# A minibinder against a GNAT-family acetyltransferase

The target, an acetyltransferase (GNAT) family protein from Alphaproteobacteria: MEKIFTLRRASPQDAPILARIAGEAYSPYIPLMGKEPAPMGADYAGHIAQDTCFVAVLSEQVAAFAVLIQKPDGWWLETIATDPKYQRGGAGAALLARCGRFLRAEGASSYQLYTNEVMSGPYGWYLRCGFVETRRGTQDGFARIFMAKDLAQG

The starting design, a 76-residue minibinder: MTLREALEERGFKVEDIEPFPEGVVILLSDPAGDPDIKIGVYLPGLDPEDIDEEDEEILRDPAIQAAFALQEEMNA

Predicted starting complex, target first:
């Protein structure tokens, strides 16, 4: 049971790996949503070049990744995904800790995300990780749940 | 000796201790290494306060032992 991760910036060579992980992590939601979740079609090479991407590496394998994007209204966790092979091992928690460290160093007091209403597992996990629901609404035909996490001294 | 003290004695900087419902993540760095690279150690069943308790069982955790071994390899 290995619970130790190297947490580093994604490099351009990771882009195919991030795409594979997103595909595997999000494909189970296609039947529930009636369409492909956005992370499955994202341009990870573009995110690596232009945004803040971290990977969690376990035993020399990329186990998980996160994408942070700075928008005019603040920082967003655009995507976080764990290879299903490594789920339940703490990689997601390690990535959230790394993201929090980065964001605090950037001077952010909070960050936010949205998820689909049908993704009840991820929603519950975000709550347990300290995110709180801020609003719900329909956007582009999707029922979305918006959440935020406070980064100031807890 | 506490876990924090043991990690620092071996040359790690303890950057953050982040609570999660099922455990805690300790975020470590090597001050002599690449500042963008961190080591995340996930300890199930613990709270942040446990990191500052004198509990030798925590020092035996396989993830903690792996972190110690990694630091020795980098310094060897």
């Amino acid at each position: 049971m290995e619970k130790i991760f190297t947490l580093r910036r994604a490099s351009p060579q990771d882009a195919p790996i991030l795409a594979r992980i997103a595909g595997e992590a999000y494909s189970p939601y296609i039947p529930l949503m009636g369409k492909e979740p956005a992370p499955m079609g994202a341009d990870y090479a573009g995110h690596i070049a232009q945004d803040t991407c971290f990977v969690a590496v376990l035993s020399e394998q990329v186990a998980a990744f996160a994408v942070l994007i700075q928008k005019p209204d603040g920082w967003w966790l655009e995507t976080i995904a764990t290879d299903p092979k490594y789920q339940r091992g703490g990689a997601g928690a390690a990535l959230l800790a790394r993201c929090g460290r980065f964001l605090r160093a950037e001077g952010a007091s909070s960050y936010q995300l949205y998820t689909n209403e049908v993704m009840s597992g991820p929603y519950g996990w975000y709550l347990r990780c300290g995110f709180v629901e801020t609003r719900r609404g329909t956007q582009d035909g999707f029922a979305r749940i918006f959440m935020a996490k406070d980064l100031a001294q807890g | 000796m506490t876990l924090r003290e043991a990690l620092e004695e071996r040359g790690f900087k303890v950057e953050d201790i982040e609570p999660f419902p099922e455990g805690v993540v300790i975020l470590l760095s090597d001050p002599a290494g690449d500042p963008d690279i961190k080591i995340g150690v996930y300890l199930p069943g613990l709270d942040p306060e446990d990191i500052d308790e004198e509990d030798e069982e925590i020092l035996r955790d396989p993830a903690i032992q792996a972190a110690f071994a990694l630091q020795e390899e980098m310094n060897a």

The site combined the target's N-terminal strand, a helix running through Ala93, Ala97, Arg98, Arg101 and Arg104, and a neighbouring patch around Trp125, Arg128 and Cys129. The binder's third strand paired with the target strand, while its first and second lay across the helix. All structures were models, and each mutation's effect on binding was calculated, not measured.

## The binder's sheet and the target helix

Carrying D16G/L27A/D36N, the binder was predicted to bind far more weakly than the starting design. Its Asp16 had formed a salt bridge with target Arg101, and Leu27 had rested against the same arginine; glycine and alanine hardly reached it. Asn36 dropped a backbone hydrogen bond to target Arg98, and the pose shifted. Stripping away Arg101's partners probably contributed.

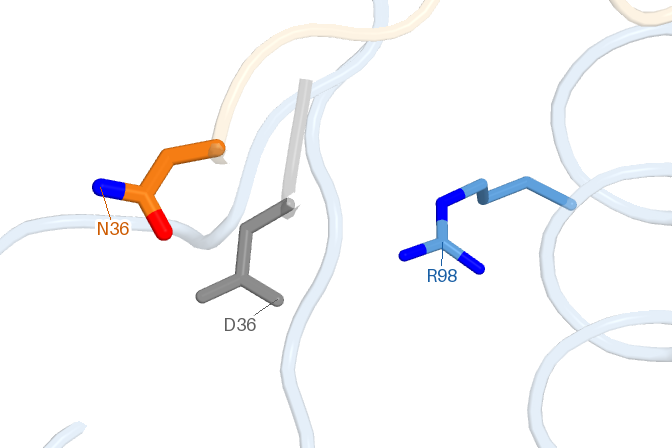
D36N beside target Arg98, with the old side chain gray, the new one orange and target residues blue. Each close-up shows one of several predicted models, with close polar atoms joined by dashes; some don't hold up in repeat predictions, and the text doesn't count them.

For L27I/Y42W, modelled binding was about level with the start, which remained the running best. Binder Ile27 leaned on target Ala97 instead of Arg101. Trp42 kept the tyrosine's backbone pairing with target Lys3 and extended to Ala93, to no evident benefit.

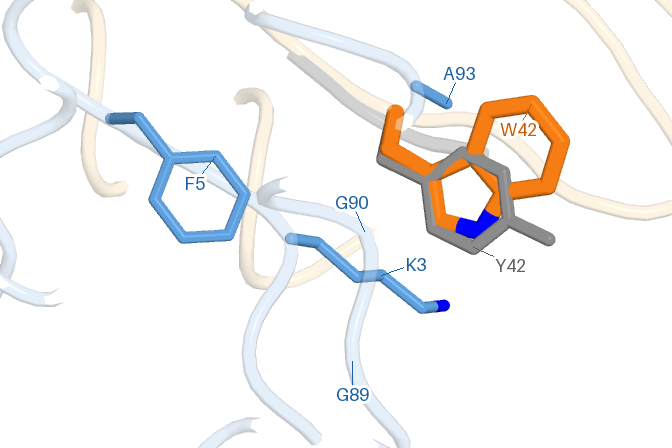
Y42W with target Lys3, Gly90 and Ala93.

V25F/V41E sharply weakened predicted affinity, and no reliable pose emerged. Binder Val25 had fitted against target Ala93, Ala94 and Ala97, where a phenyl ring may have lacked room. Val41 had only grazed target Lys3 and Ile4. Without a trustworthy model, the cause stayed uncertain.

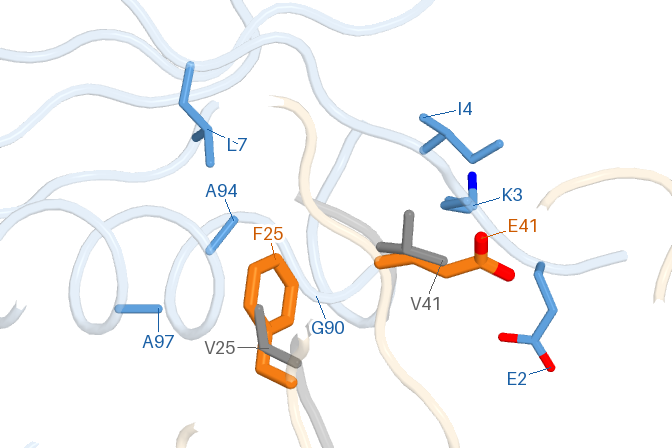
V25F/V41E with target Lys3, Ile4, Ala94 and Ala97.

With K38E/Y42L, the computed interaction was stronger, and this became the running best. Binder Lys38 had placed a positive charge against target Arg98. Glutamate kept the backbone pairing with target Leu7 and formed salt bridges with Arg98 and Arg101. Leu42 held on to target Lys3 but left Gly90, and binder Glu22 gained a hydrogen bond to target Trp125. Charge complementarity was the likeliest explanation, although neither mutation was tested alone.

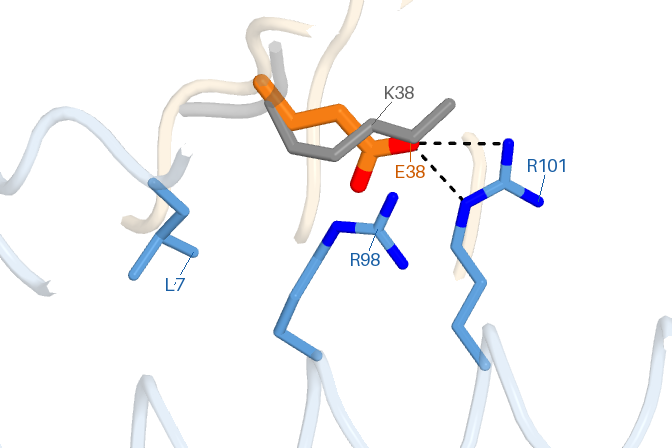
K38E with target Leu7, Arg98 and Arg101.

## Along the paired strands

The next trial, E38M/V41D/P62S, gave a predicted loss relative to the running best. Binder Met38 still lay against target Arg98 and Arg101 but could not pair with their charges. Asp41 traded valine's contact with target Ile4 for a like charge near Glu2, which Ser62 merely brushed. The backbone bond from binder Leu42 to target Lys3 also disappeared.

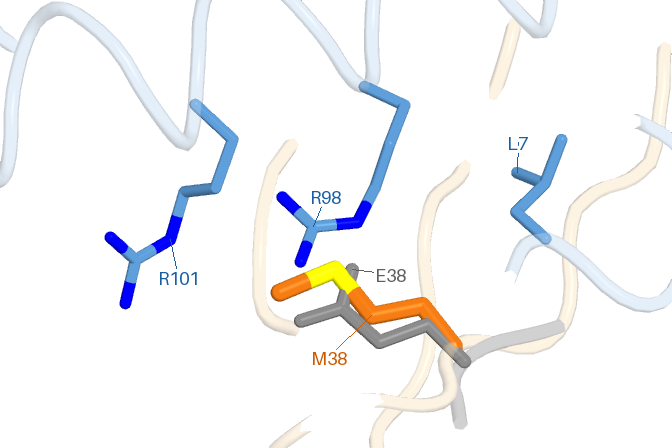
E38M with target Leu7, Arg98 and Arg101.

E18W/E38Y/G40M lowered the expected affinity. Binder Trp18 spread over the target helix at the expense of salt bridges to Arg104 and Lys149, and Tyr38 offered Arg101 a hydrogen bond in place of charge pairing. Met40 reached target Phe5 and Ala94, while binder Val25 lost Ala94 and Ala97. Extra bulk apparently did not make up for the missing acids.

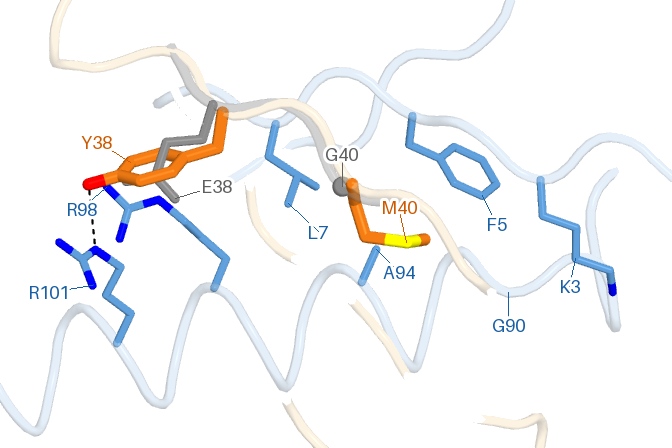
E38Y/G40M with target Phe5, Ala94, Arg98 and Arg101.

Carrying E38Y/A67Q, the binder formed a weaker modelled interaction than the running best. Its Tyr38 again hydrogen-bonded to target Arg101 without replacing the glutamate's salt bridges. Gln67, on the binder's fourth helix, pressed on target Ile4, which alanine had scarcely touched, while binder Ile39 lost that contact.

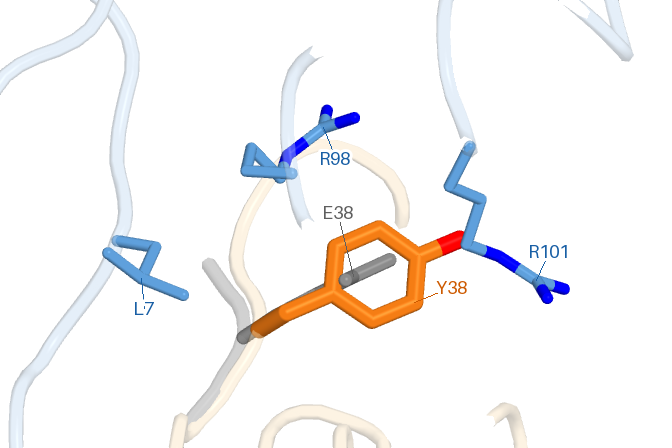
E38Y with target Leu7, Arg98 and Arg101.

For D36P/E38L, the prediction was a drop in binding. Binder Asp36 had only skimmed target Leu7, Arg8 and Arg9, so proline had little contact to lose. Leu38 retained the strand pairing and leaned on target Arg98, but gave up Arg101 and all charge pairing, probably the greater cost.

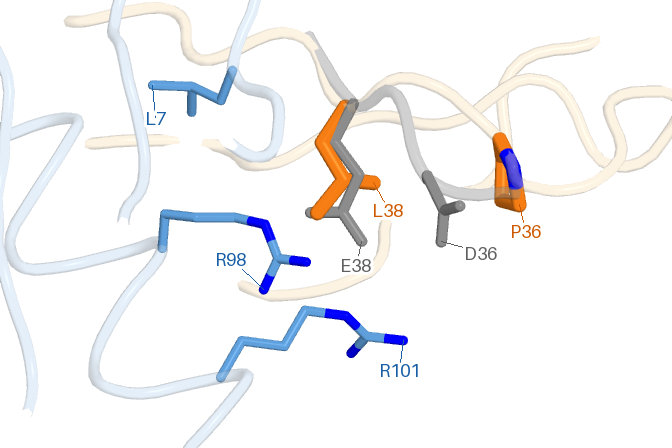
D36P/E38L with target Leu7, Arg98 and Arg101.

## The flanks of the sheet

F20M/G33W/E73R improved predicted affinity and was carried forward as the running best. Binder Met20 kept phenylalanine's contacts with target Ala93, Leu96 and Ala97 but let go of Cys129. Positions 33 and 73 had no persistent target contact before or after. Elsewhere, binder Leu27 gained target Arg98, and Asp36 settled against Arg8 and hydrogen-bonded to the Arg9 backbone. A flexible methionine may have let the sheet seat better, but the contacts did not single out a cause.

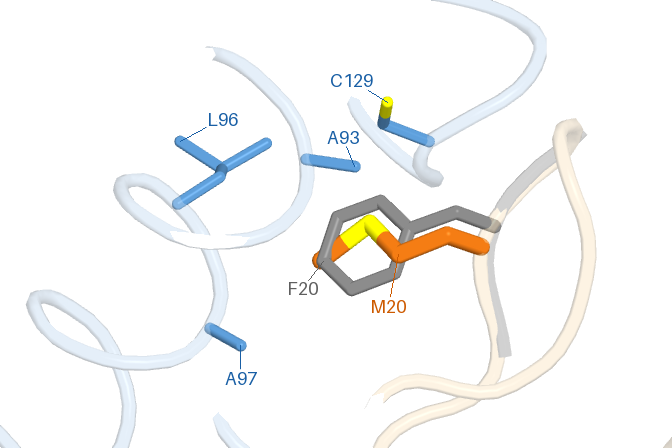
F20M with target Ala93, Leu96, Ala97 and Cys129.

With V41R/A67W, the computed interaction was much weaker. Both new side chains lay against target Ile4, previously only grazed from these positions, and Arg41 hydrogen-bonded to the target's Glu2 backbone. Binder Leu42, however, lost its pairing with target Lys3, suggesting that the end of the sheet had been disturbed.

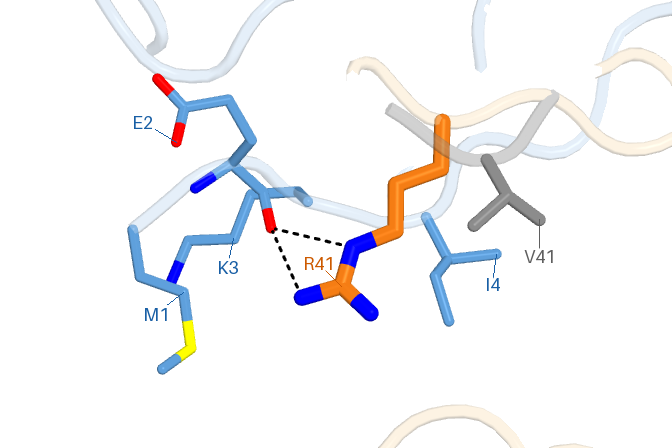
V41R with target Glu2, Lys3 and Ile4.

Modelled binding of D36E/V41I/A67Y fell far below the running best. The longer Glu36 lost the aspartate's hold on target Arg8 and Arg9 despite keeping its charge. Ile41 and Tyr67 both closed on target Ile4, while binder Ala66 lost it. Crowding there was plausible, though not separable from the loop mutation.

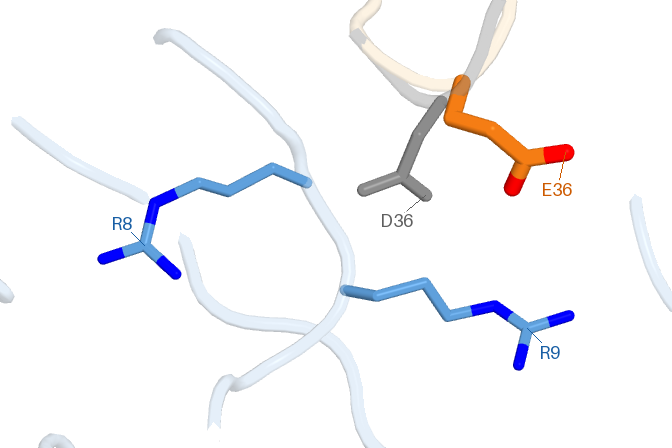
D36E with target Arg8 and Arg9.

E38A/A66Q/A67I reduced predicted affinity. Binder Ala38 preserved only the backbone pairing with target Leu7, abandoning Arg98 and Arg101. Gln66 and Ile67 both touched target Ile4, but position 66 lost Glu2, and binder Asp36 came away from target Arg8 and Arg9. Strand pairing alone seemed insufficient at position 38.

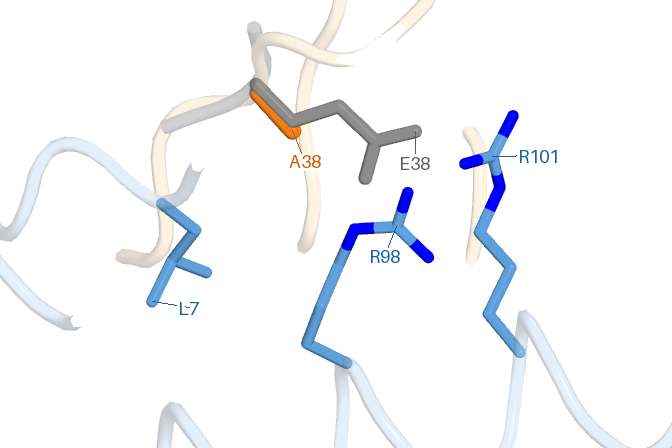
E38A with target Leu7, Arg98 and Arg101.

## The loops and their neighbouring strands

Carrying D36Y/G40S, the binder roughly matched the running best in predicted binding, and the mutations were not kept. Tyr36 rested on target Arg9 without the aspartate's hydrogen bond, which therefore looked dispensable. Ser40 maintained the pairing with target Phe5 and added contact with Leu7 and Ala94, while binder Val25 lost Ala94.

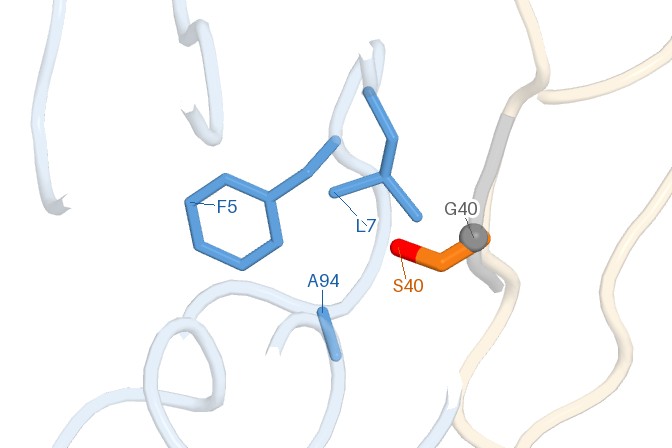
G40S with target Phe5, Leu7 and Ala94.

For D36A/E38Q/L42F, the computed result was a loss. Ala36 largely withdrew from target Arg8 and Arg9, while Phe42 reproduced leucine's contacts with Lys3. Gln38, close to glutamate in shape but neutral, stayed against target Arg98 without salt bridges, pointing again to the charge.

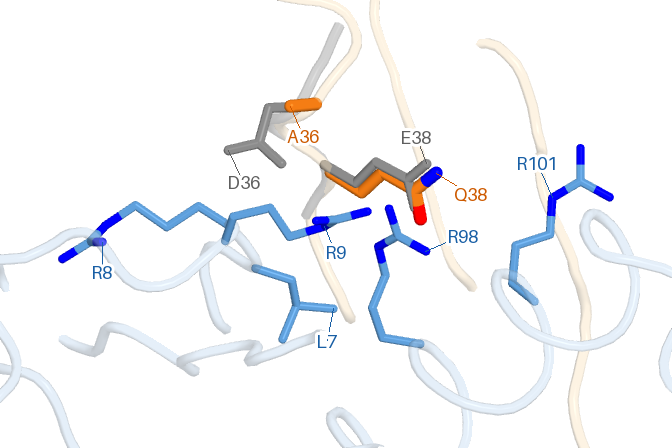
D36A/E38Q with target Arg8, Arg9, Arg98 and Arg101.

E22Q/L27Q weakened the expected affinity. Binder Gln22 lost the hydrogen bond to target Trp125. Gln27 hydrogen-bonded to the target's Ala97 backbone but gave up leucine's contact with Arg98. A polar amide may be ill suited to lying among an alanine and the aliphatic stems of arginines, though either mutation could have been responsible.

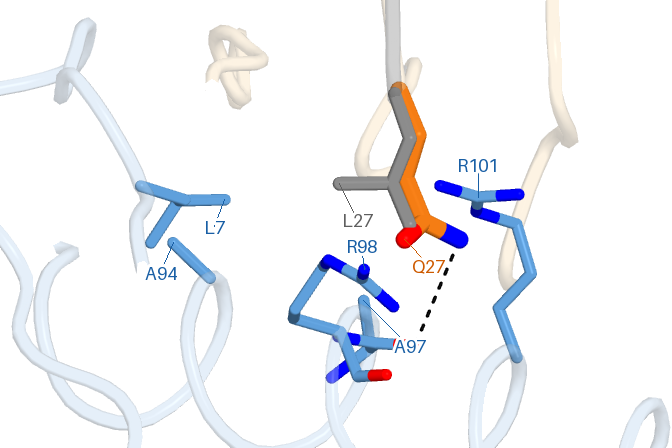
L27Q with target Ala97, Arg98 and Arg101.

With P21D/I39M, the modelled interaction was about as strong as that of the running best, which stayed in place. Binder Pro21 had rested on target Arg128 and Cys129; aspartate instead made a salt bridge and backbone bond with Arg128 and took over the Trp125 hydrogen bond from binder Glu22. Met39 reached target Ile4, which isoleucine had only brushed. The added contacts brought no net gain, perhaps because they partly replaced existing ones.

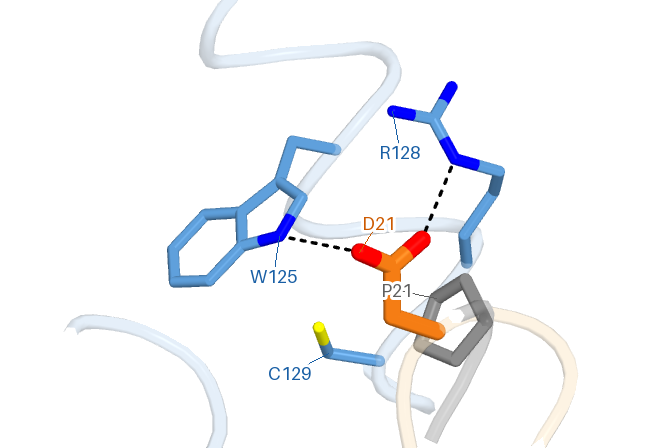
P21D with target Trp125, Arg128 and Cys129.

## What this target wants

The overall best design carried F20M/G33W/K38E/Y42L/E73R and was predicted to bind far better than the start, with a confidently modelled interface.

Its sequence: MTLREALEERGFKVEDIEPMPEGVVILLSDPAWDPDIEIGVLLPGLDPEDIDEEDEEILRDPAIQAAFALQERMNA

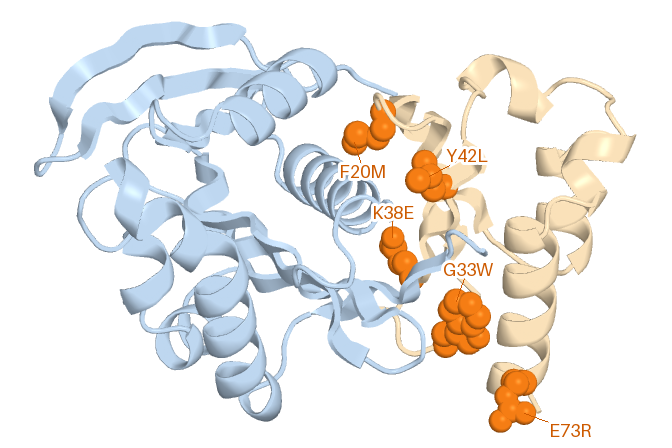
The whole final complex, with the target pale blue, the binder pale orange and side chains that differ from the start as orange spheres.

The predictions favored a binder that paired through positions 38, 40 and 42 with target Leu7, Phe5 and Lys3, and met the basic helix with acids. Glutamate at 38 had the best support: every variant replacing it fared worse, though always alongside other mutations. Binder Glu15 added a salt bridge to target Arg101, Asp16 to Arg104, and Glu18 to Arg104 and Lys149.

Over the target's Ala93, Ala94, Leu96 and Ala97, the models favored moderately sized nonpolar side chains: methionine at binder position 20, valine at 25, and leucine or isoleucine at 27. Position 40 suited glycine or serine, the loop at 21 and 22 supplied an acidic partner for target Trp125, and position 36 accepted aspartate or tyrosine.

The designs that fared badly in prediction included those that removed acids facing the arginines, put an aromatic at 25, or made 27 tiny or polar. So did every design replacing binder Val41 or enlarging Ala67, even when contact with target Ile4 increased. These mutations came in combinations, so the individual warnings remained inferences.